User: How does this 91-residue minibinder sit on its target, the ribosomal silencing factor RsfS from a Deltaproteobacteria bacterium?

Target: MAEILGRLADDKKALDILVMNLEGLTDIADYFVIVSGTGERHVRTIADGVREGMKEKEVRPAATEGYDEGRWVILDFQSVIVHIFLASLRELYDLESLWIEARKYRIKKENENIEVGNE

Starting binder: MSLKEYAAKFIELLDKLEKTDPKDTSKYKDEYDKLFDEFMEEAKKEGYSEDSLLVKLAKIIRGLVDYFGNPRFELKLIKDLKKKLQKFINQ

Computed backbone of the complex, before any changes:
Amino acid sequence: MAEILGRLADDKKALDILVMNLEGLTDIADYFVIVSGTGERHVRTIADGVREGMKEKEVRPAATEGYDEGRWVILDFQSVIVHIFLASLRELYDLESLWIEARKYRIKKENENIEVGNE
Amino acid sequence: MSLKEYAAKFIELLDKLEKTDPKDTSKYKDEYDKLFDEFMEEAKKEGYSEDSLLVKLAKIIRGLVDYFGNPRFELKLIKDLKKKLQKFINQ
């Protein structure tokens, strides 16, 4: 699921797409998918793309939060949580550093099942 | 105030957030901003870097005060933050 969510964000030109494996580190989720948008509208566009792509697979998030503000949007798919940040806020809060020991993957053509789009 | 005392204050704030309607959590922003600034000065004096876990926890709590709007995720995050803060206090 995390790979699919990351690719859906990439299709909407999300920046700095990071997948974190949190299994055994917290009971919040198994994975985070953390991405950046360049502005509030772009953040909302990424969120729309991820939700629409998952809806085609008949999967809906348990919760969507922060969408209207477009600064930190959370799409809670339970086992995977997608975080869509305005880039400056991502740096400020540095959420991804809370689990520095977590295995991390970028959306690229690598062995982590991550597929980079046609950019 | 010692860094352990600041960690205890962070736990107290997190307890307040858990008990507060998400629409009303912005009332703690001024309180946390003051606590955060004092903590950061003390952490710097004691040689803590931006890479230290305690500084990272303080930054994440700032995000919760600013954008507390997903109770399901944020209540789970608060539980994890309190566990990490308590572990720091007990060292």

Model: It binds through its third and fourth helices and the loop between them. Binder Phe73 nestles among target Ile28, Phe32, Trp72, Ile74, Ile81 and His83, while binder Ile60, Leu81 and Lys84 rest on target Leu98. Binder Asp66 hydrogen-bonds to target Tyr93. All structures here, and all gains, losses and ties, are computed rather than measured.

The best design so far is the reference, and each trial changes its binder residues.

User: Is the binder worse with leucine in place of Asp66?

Model: No, it is predicted to bind far better, and becomes the reference. At this third-helix position, aspartate's hydrogen bond to target Tyr93 disappears, and leucine finds no lasting partner. However, Tyr93 now meets binder Ile60 and hydrogen-bonds to the backbone of binder Gly63. Removing the charge may let the helix settle more favorably.

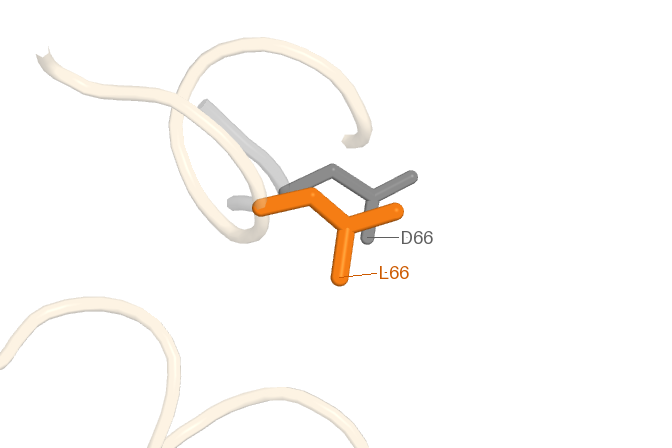
Leucine (orange) in place of Asp66 (gray, overlaid on the new pose), with no target residue, otherwise blue, near enough to draw. In every panel, a dashed line is a polar contact in that particular model; the text goes by what most predictions agree on, which may be fewer bonds.

User: Is it stronger or weaker with proline in place of Phe68, arginine in place of Asp80 and glutamine in place of Lys84?

Model: Stronger, by prediction, and all three carry forward. On the fourth helix, Asp80 contacted target Thr26 and Ile28. Arginine instead lies against target Leu98 and Trp99, hydrogen-bonds to the Leu98 backbone and forms a salt bridge with Glu101. Binder positions 68 and 84 only graze the target, before and after. This trial cannot apportion the credit.

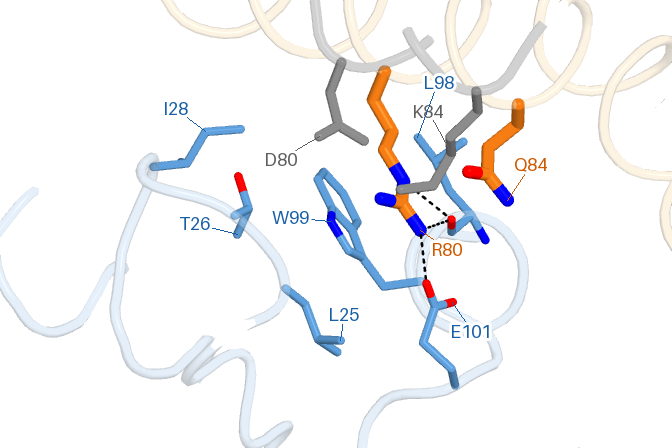
Arginine in place of Asp80 and glutamine in place of Lys84, with target Thr26, Ile28, Leu98, Trp99 and Glu101.

User: Does glutamine in place of Asn70 make it less effective?

Model: Yes, the prediction is weaker binding, so asparagine stays. Both loop residues touch target Glu65, Trp72 and Ile74 and hydrogen-bond to the Trp72 backbone. Binder Lys56 loses its hydrogen bond to target Ser97, but the local contacts don't explain the decline.

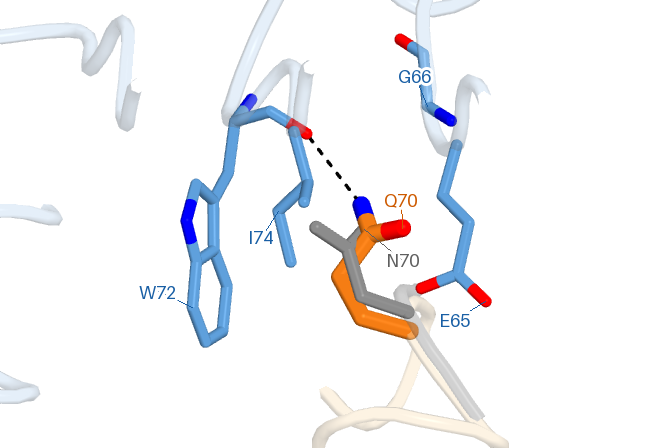
Glutamine in place of Asn70, with target Glu65, Trp72 and Ile74.

User: What happens to affinity with leucine in place of Ile60?

Model: Predicted affinity falls sharply, and the reference stands. From the third helix, isoleucine touches target Tyr93 and Asp94, whereas leucine touches Tyr93 and Leu98. Binder Leu77 also loses target Trp72 and Trp99. The two side chains are equally large, so shape probably matters here.

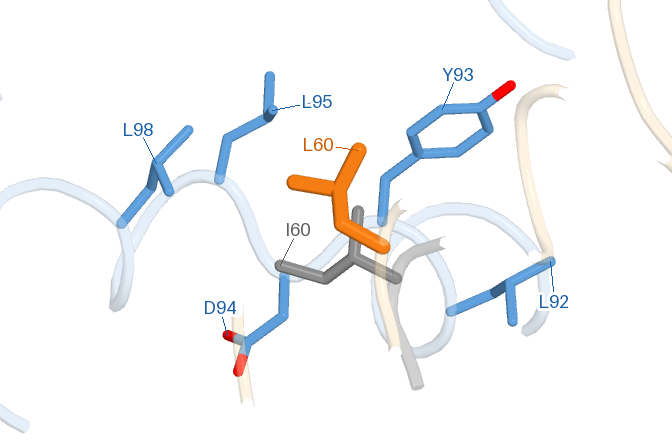
Leucine in place of Ile60, with target Tyr93, Asp94 and Leu98.

User: Is binding worse with glutamine in place of Leu64, valine in place of Pro68 and tyrosine in place of Leu77?

Model: Yes, far worse in the prediction, so none is kept. Glutamine largely gives up leucine's packing on target Tyr93, which valine now touches. On the fourth helix, tyrosine trades target Trp72 and Trp99 for Leu95 and Leu98, and hydrogen-bonds to the Tyr93 backbone. Added polarity or bulk might suit this greasy patch poorly, but no single change can be blamed.

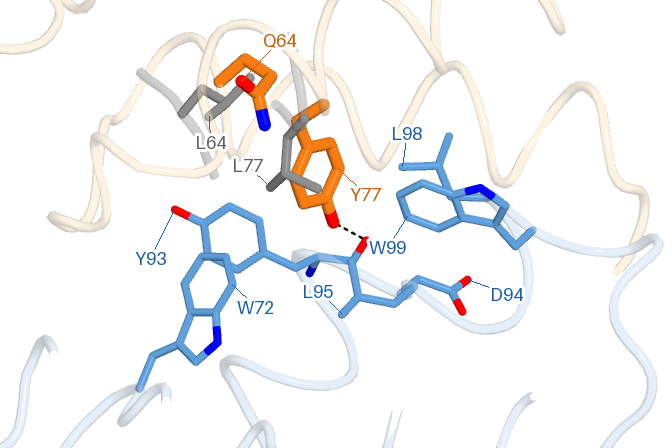
Tyrosine in place of Leu77 and glutamine in place of Leu64, with target Trp72, Tyr93, Leu95, Leu98 and Trp99.

User: Is it stronger or weaker with isoleucine in place of Leu53, methionine in place of Leu57 and arginine in place of Leu77?

Model: Weaker, as modelled, and the set is dropped. Ile53 keeps target Ile100 and adds Ser97, while Met57 settles on target Ser97 and Leu98. Arg77 brings a charge among target Trp72, Tyr93, Leu95 and Leu98, and binder Ile60, Gly63 and Leu64 lose Tyr93. That charge is a plausible cause, though it isn't tested alone.

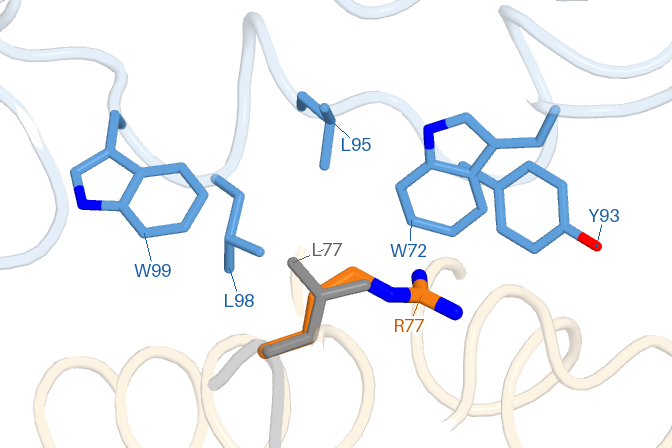
Arginine in place of Leu77, with target Trp72, Tyr93, Leu95 and Leu98.

User: Does asparagine in place of Lys56 make it less effective?

Model: Yes, much less by prediction, so lysine remains. Asparagine still touches target Ser97 from the third helix but loses the hydrogen bond, and binder Leu53 comes off target Ile100. Lysine's reach or positive charge may help near target Asp94.

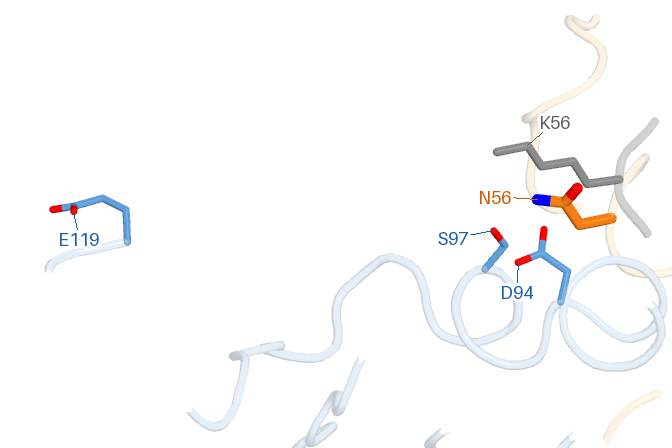
Asparagine in place of Lys56, with target Asp94 and Ser97.

User: What happens to affinity with aspartate back in place of Arg80?

Model: Computed affinity holds about steady, and the reference keeps arginine. Aspartate gives up target Leu98, Trp99 and Glu101, returning to a hydrogen bond with Thr26 and contact with Ile28. Either arrangement seems to serve, so arginine's salt bridge probably doesn't explain the earlier gain.

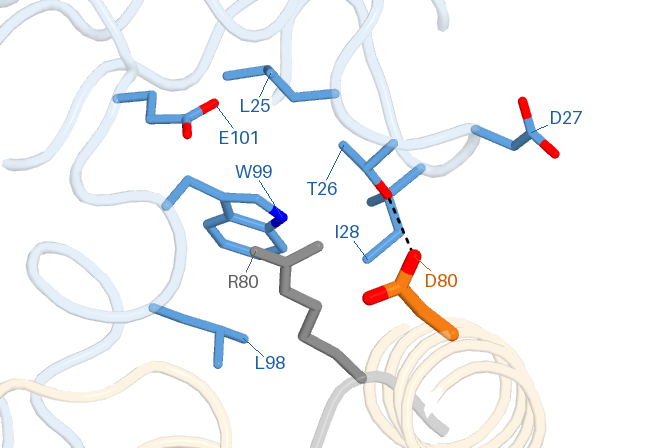
Aspartate in place of Arg80, with target Thr26, Ile28, Trp99 and Glu101.

User: Is binding worse with leucine in place of Glu74?

Model: Yes, it is expected to be worse, and glutamate stays. On the fourth helix, glutamate brushes target Trp72 and Tyr93, while leucine makes no stable contact. Binder Gly63 also loses its hydrogen bond to Tyr93, so the effect may be indirect.

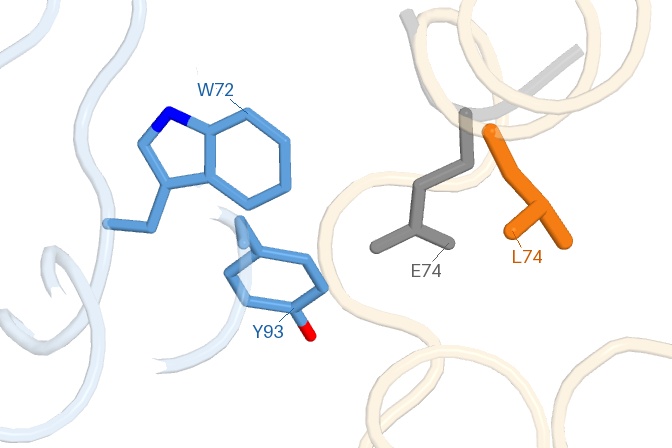
Leucine in place of Glu74, with target Trp72 and Tyr93.

User: Is it stronger or weaker with methionine in place of Ile60?

Model: Much weaker, by prediction, so isoleucine is retained. Methionine keeps target Tyr93 and Asp94 and adds Leu98, but binder Leu53 loses target Ile100 and binder Leu77 loses target Trp72. Together with the leucine result, this suggests that isoleucine's branching near the backbone helps seat the helix.

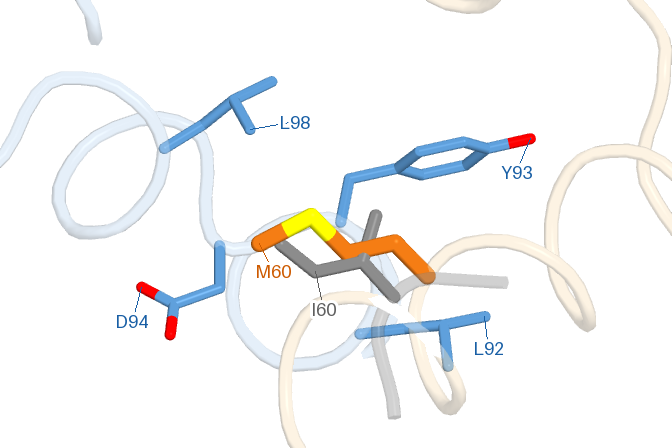
Methionine in place of Ile60, with target Tyr93, Asp94 and Leu98.

User: Is it less effective with glutamine in place of Leu53, tyrosine in place of Asn70 and tryptophan in place of Lys76?

Model: Yes, far less in the prediction, and all are discarded. The original residues touched target Ile100, the Trp72 region and Ile28, respectively. The variant cannot be placed reliably on the target, so its contacts offer no explanation.

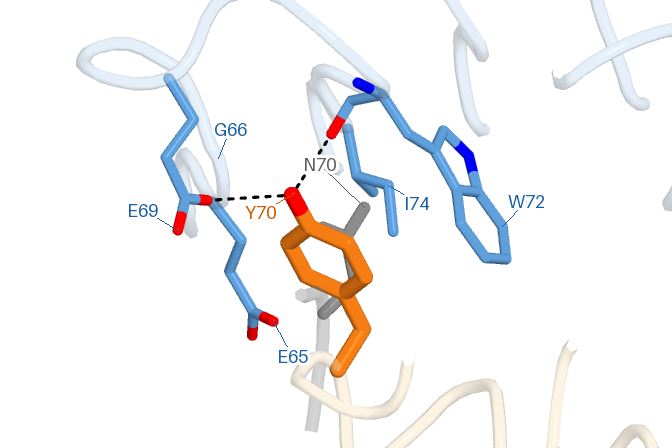
Tyrosine in place of Asn70, with target Glu65, Trp72 and Ile74.

User: What happens to affinity with phenylalanine in place of Leu53?

Model: Modelled affinity falls, so leucine stays. The ring lies on target Leu98 instead of Ile100, and binder Leu77 loses target Trp72 and Trp99. Its bulk may shift the third helix and disturb neighboring packing.

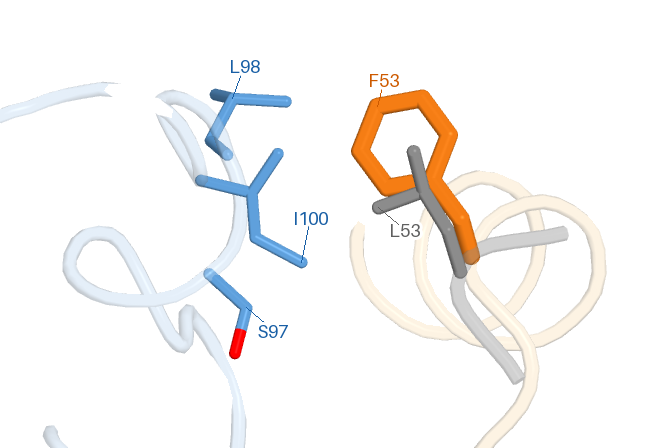
Phenylalanine in place of Leu53, with target Leu98 and Ile100.

User: Is binding worse with isoleucine in place of Leu13, leucine in place of Asn70 and glutamate in place of Arg80?

Model: Yes, it is predicted to be worse, and the reference stands. Position 13, on the first helix, has no lasting target contact either way. Leu70 keeps asparagine's packing but cannot hydrogen-bond to the target Trp72 backbone. Glu80 loses the bridge to target Glu101 and hydrogen-bonds to Thr26 and Trp99. Since aspartate is tolerated at 80, suspicion leans toward position 70, without proof.

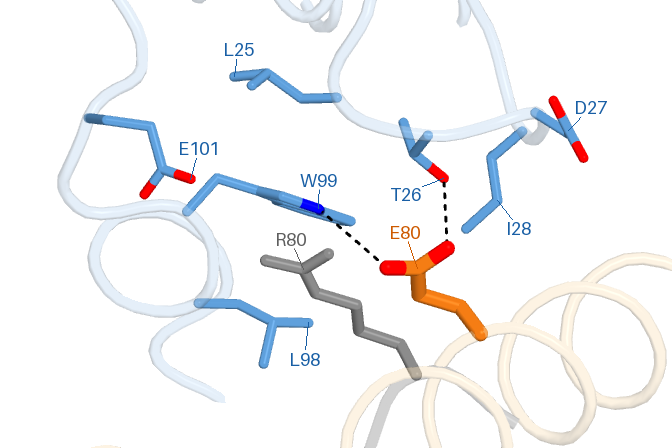
Glutamate in place of Arg80, with target Thr26, Ile28, Trp99 and Glu101.

User: Is it stronger or weaker with lysine in place of Pro71?

Model: Weaker, as computed, so proline remains. Proline only skims target Glu65, and lysine holds no contact. The contacts explain little, but proline may stiffen the start of the fourth helix.

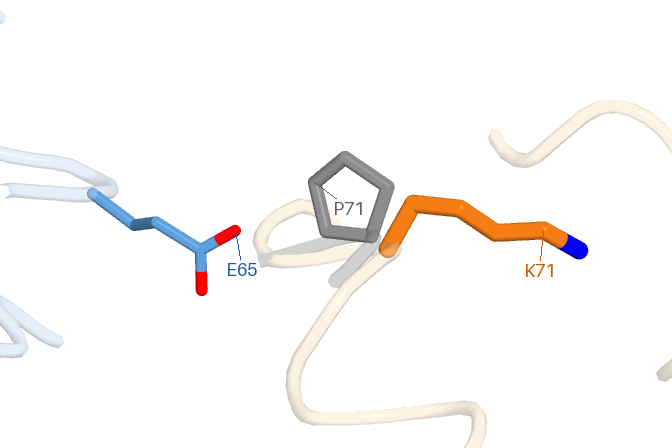
Lysine in place of Pro71, with target Glu65.

User: Does lysine in place of Arg72 make it less effective?

Model: No, predicted binding is about equal, and arginine stays. Both fourth-helix residues lean on target Glu65 and hydrogen-bond to it through their own backbone, which probably makes the exchange easy.

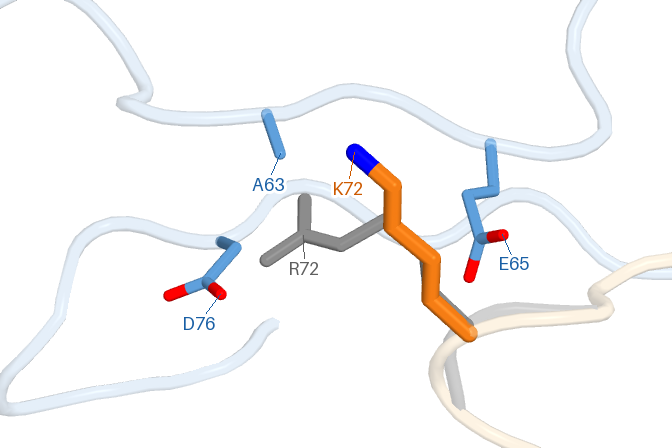
Lysine in place of Arg72, with target Ala63, Glu65 and Asp76.

User: What happens to affinity with methionine in place of Leu77?

Model: Predicted affinity rises, making this the reference. Methionine keeps target Tyr93 and exchanges Trp72 and Trp99 for Leu95 and Leu98. Binder Leu57 also gains Leu98, and binder Phe73 gains Leu95. A flexible, nonpolar chain seems to fit this hollow well, even though binder Lys56 loses its hydrogen bond to target Ser97.

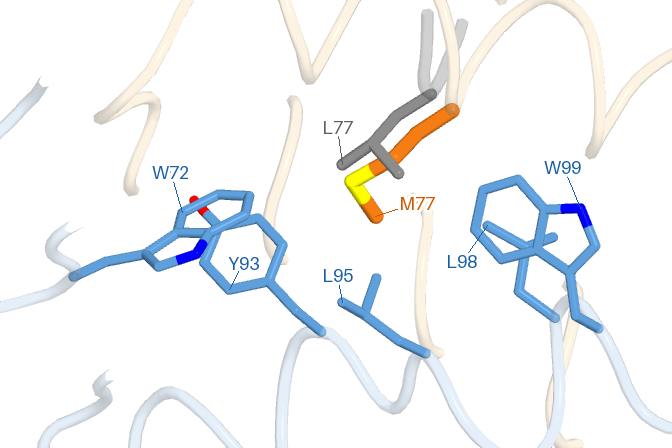
Methionine in place of Leu77, with target Trp72, Tyr93, Leu95, Leu98 and Trp99.

User: Is binding worse with lysine in place of Met77?

Model: Yes, far worse by prediction, so methionine stays. Lysine keeps target Leu95 and Leu98 but trades Tyr93 for Trp72, and binder Gly63 loses its hydrogen bond to Tyr93. Lysine is also long and flexible, so burying its charge is the likely cost.

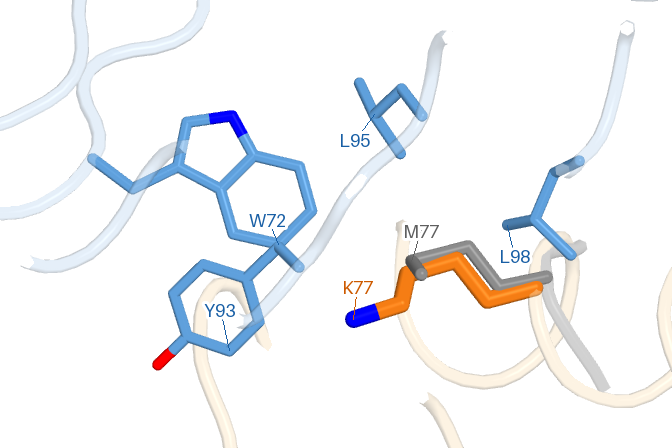
Lysine in place of Met77, with target Trp72, Tyr93, Leu95 and Leu98.

User: Which design is best overall?

Model: The one carrying Leu66, Pro68, Met77, Arg80 and Gln84. It has a confidently modelled interface and is predicted to bind far better than the start.

Final binder: MSLKEYAAKFIELLDKLEKTDPKDTSKYKDEYDKLFDEFMEEAKKEGYSEDSLLVKLAKIIRGLVLYPGNPRFELKMIKRLKKQLQKFINQ

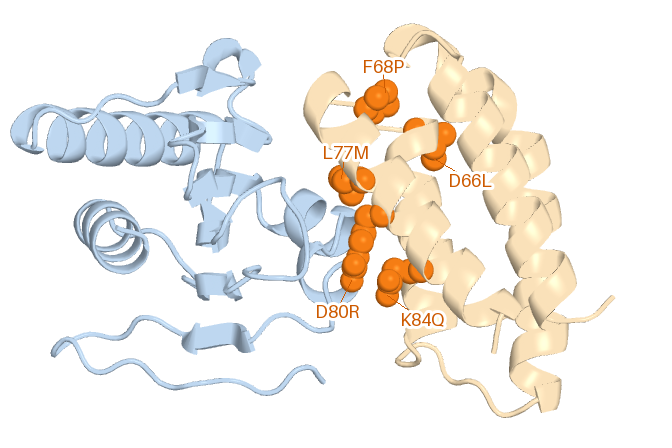
The final complex, with the target pale blue, the binder pale orange and side chains that differ from the start as orange spheres.

User: What does this target want from a binder?

Model: The predictions favor nonpolar packing across target Trp72, Tyr93, Leu95, Leu98 and Trp99. Binder Phe73, never varied, sits centrally, supported by flexible methionine at 77, branched isoleucine at 60 and leucine at 53. Leucine is preferred to aspartate at 66, apparently indirectly.

Around that core, they favor binder Lys56 beside target Ser97, Asn70 bonding to the target Trp72 backbone, and retaining Pro71 and Glu74. Binder position 72 accepts arginine or lysine, and 80 accepts arginine or aspartate. They argue against positive charge at 77, phenylalanine at 53, glutamine at 70, and even conservative replacements of Ile60.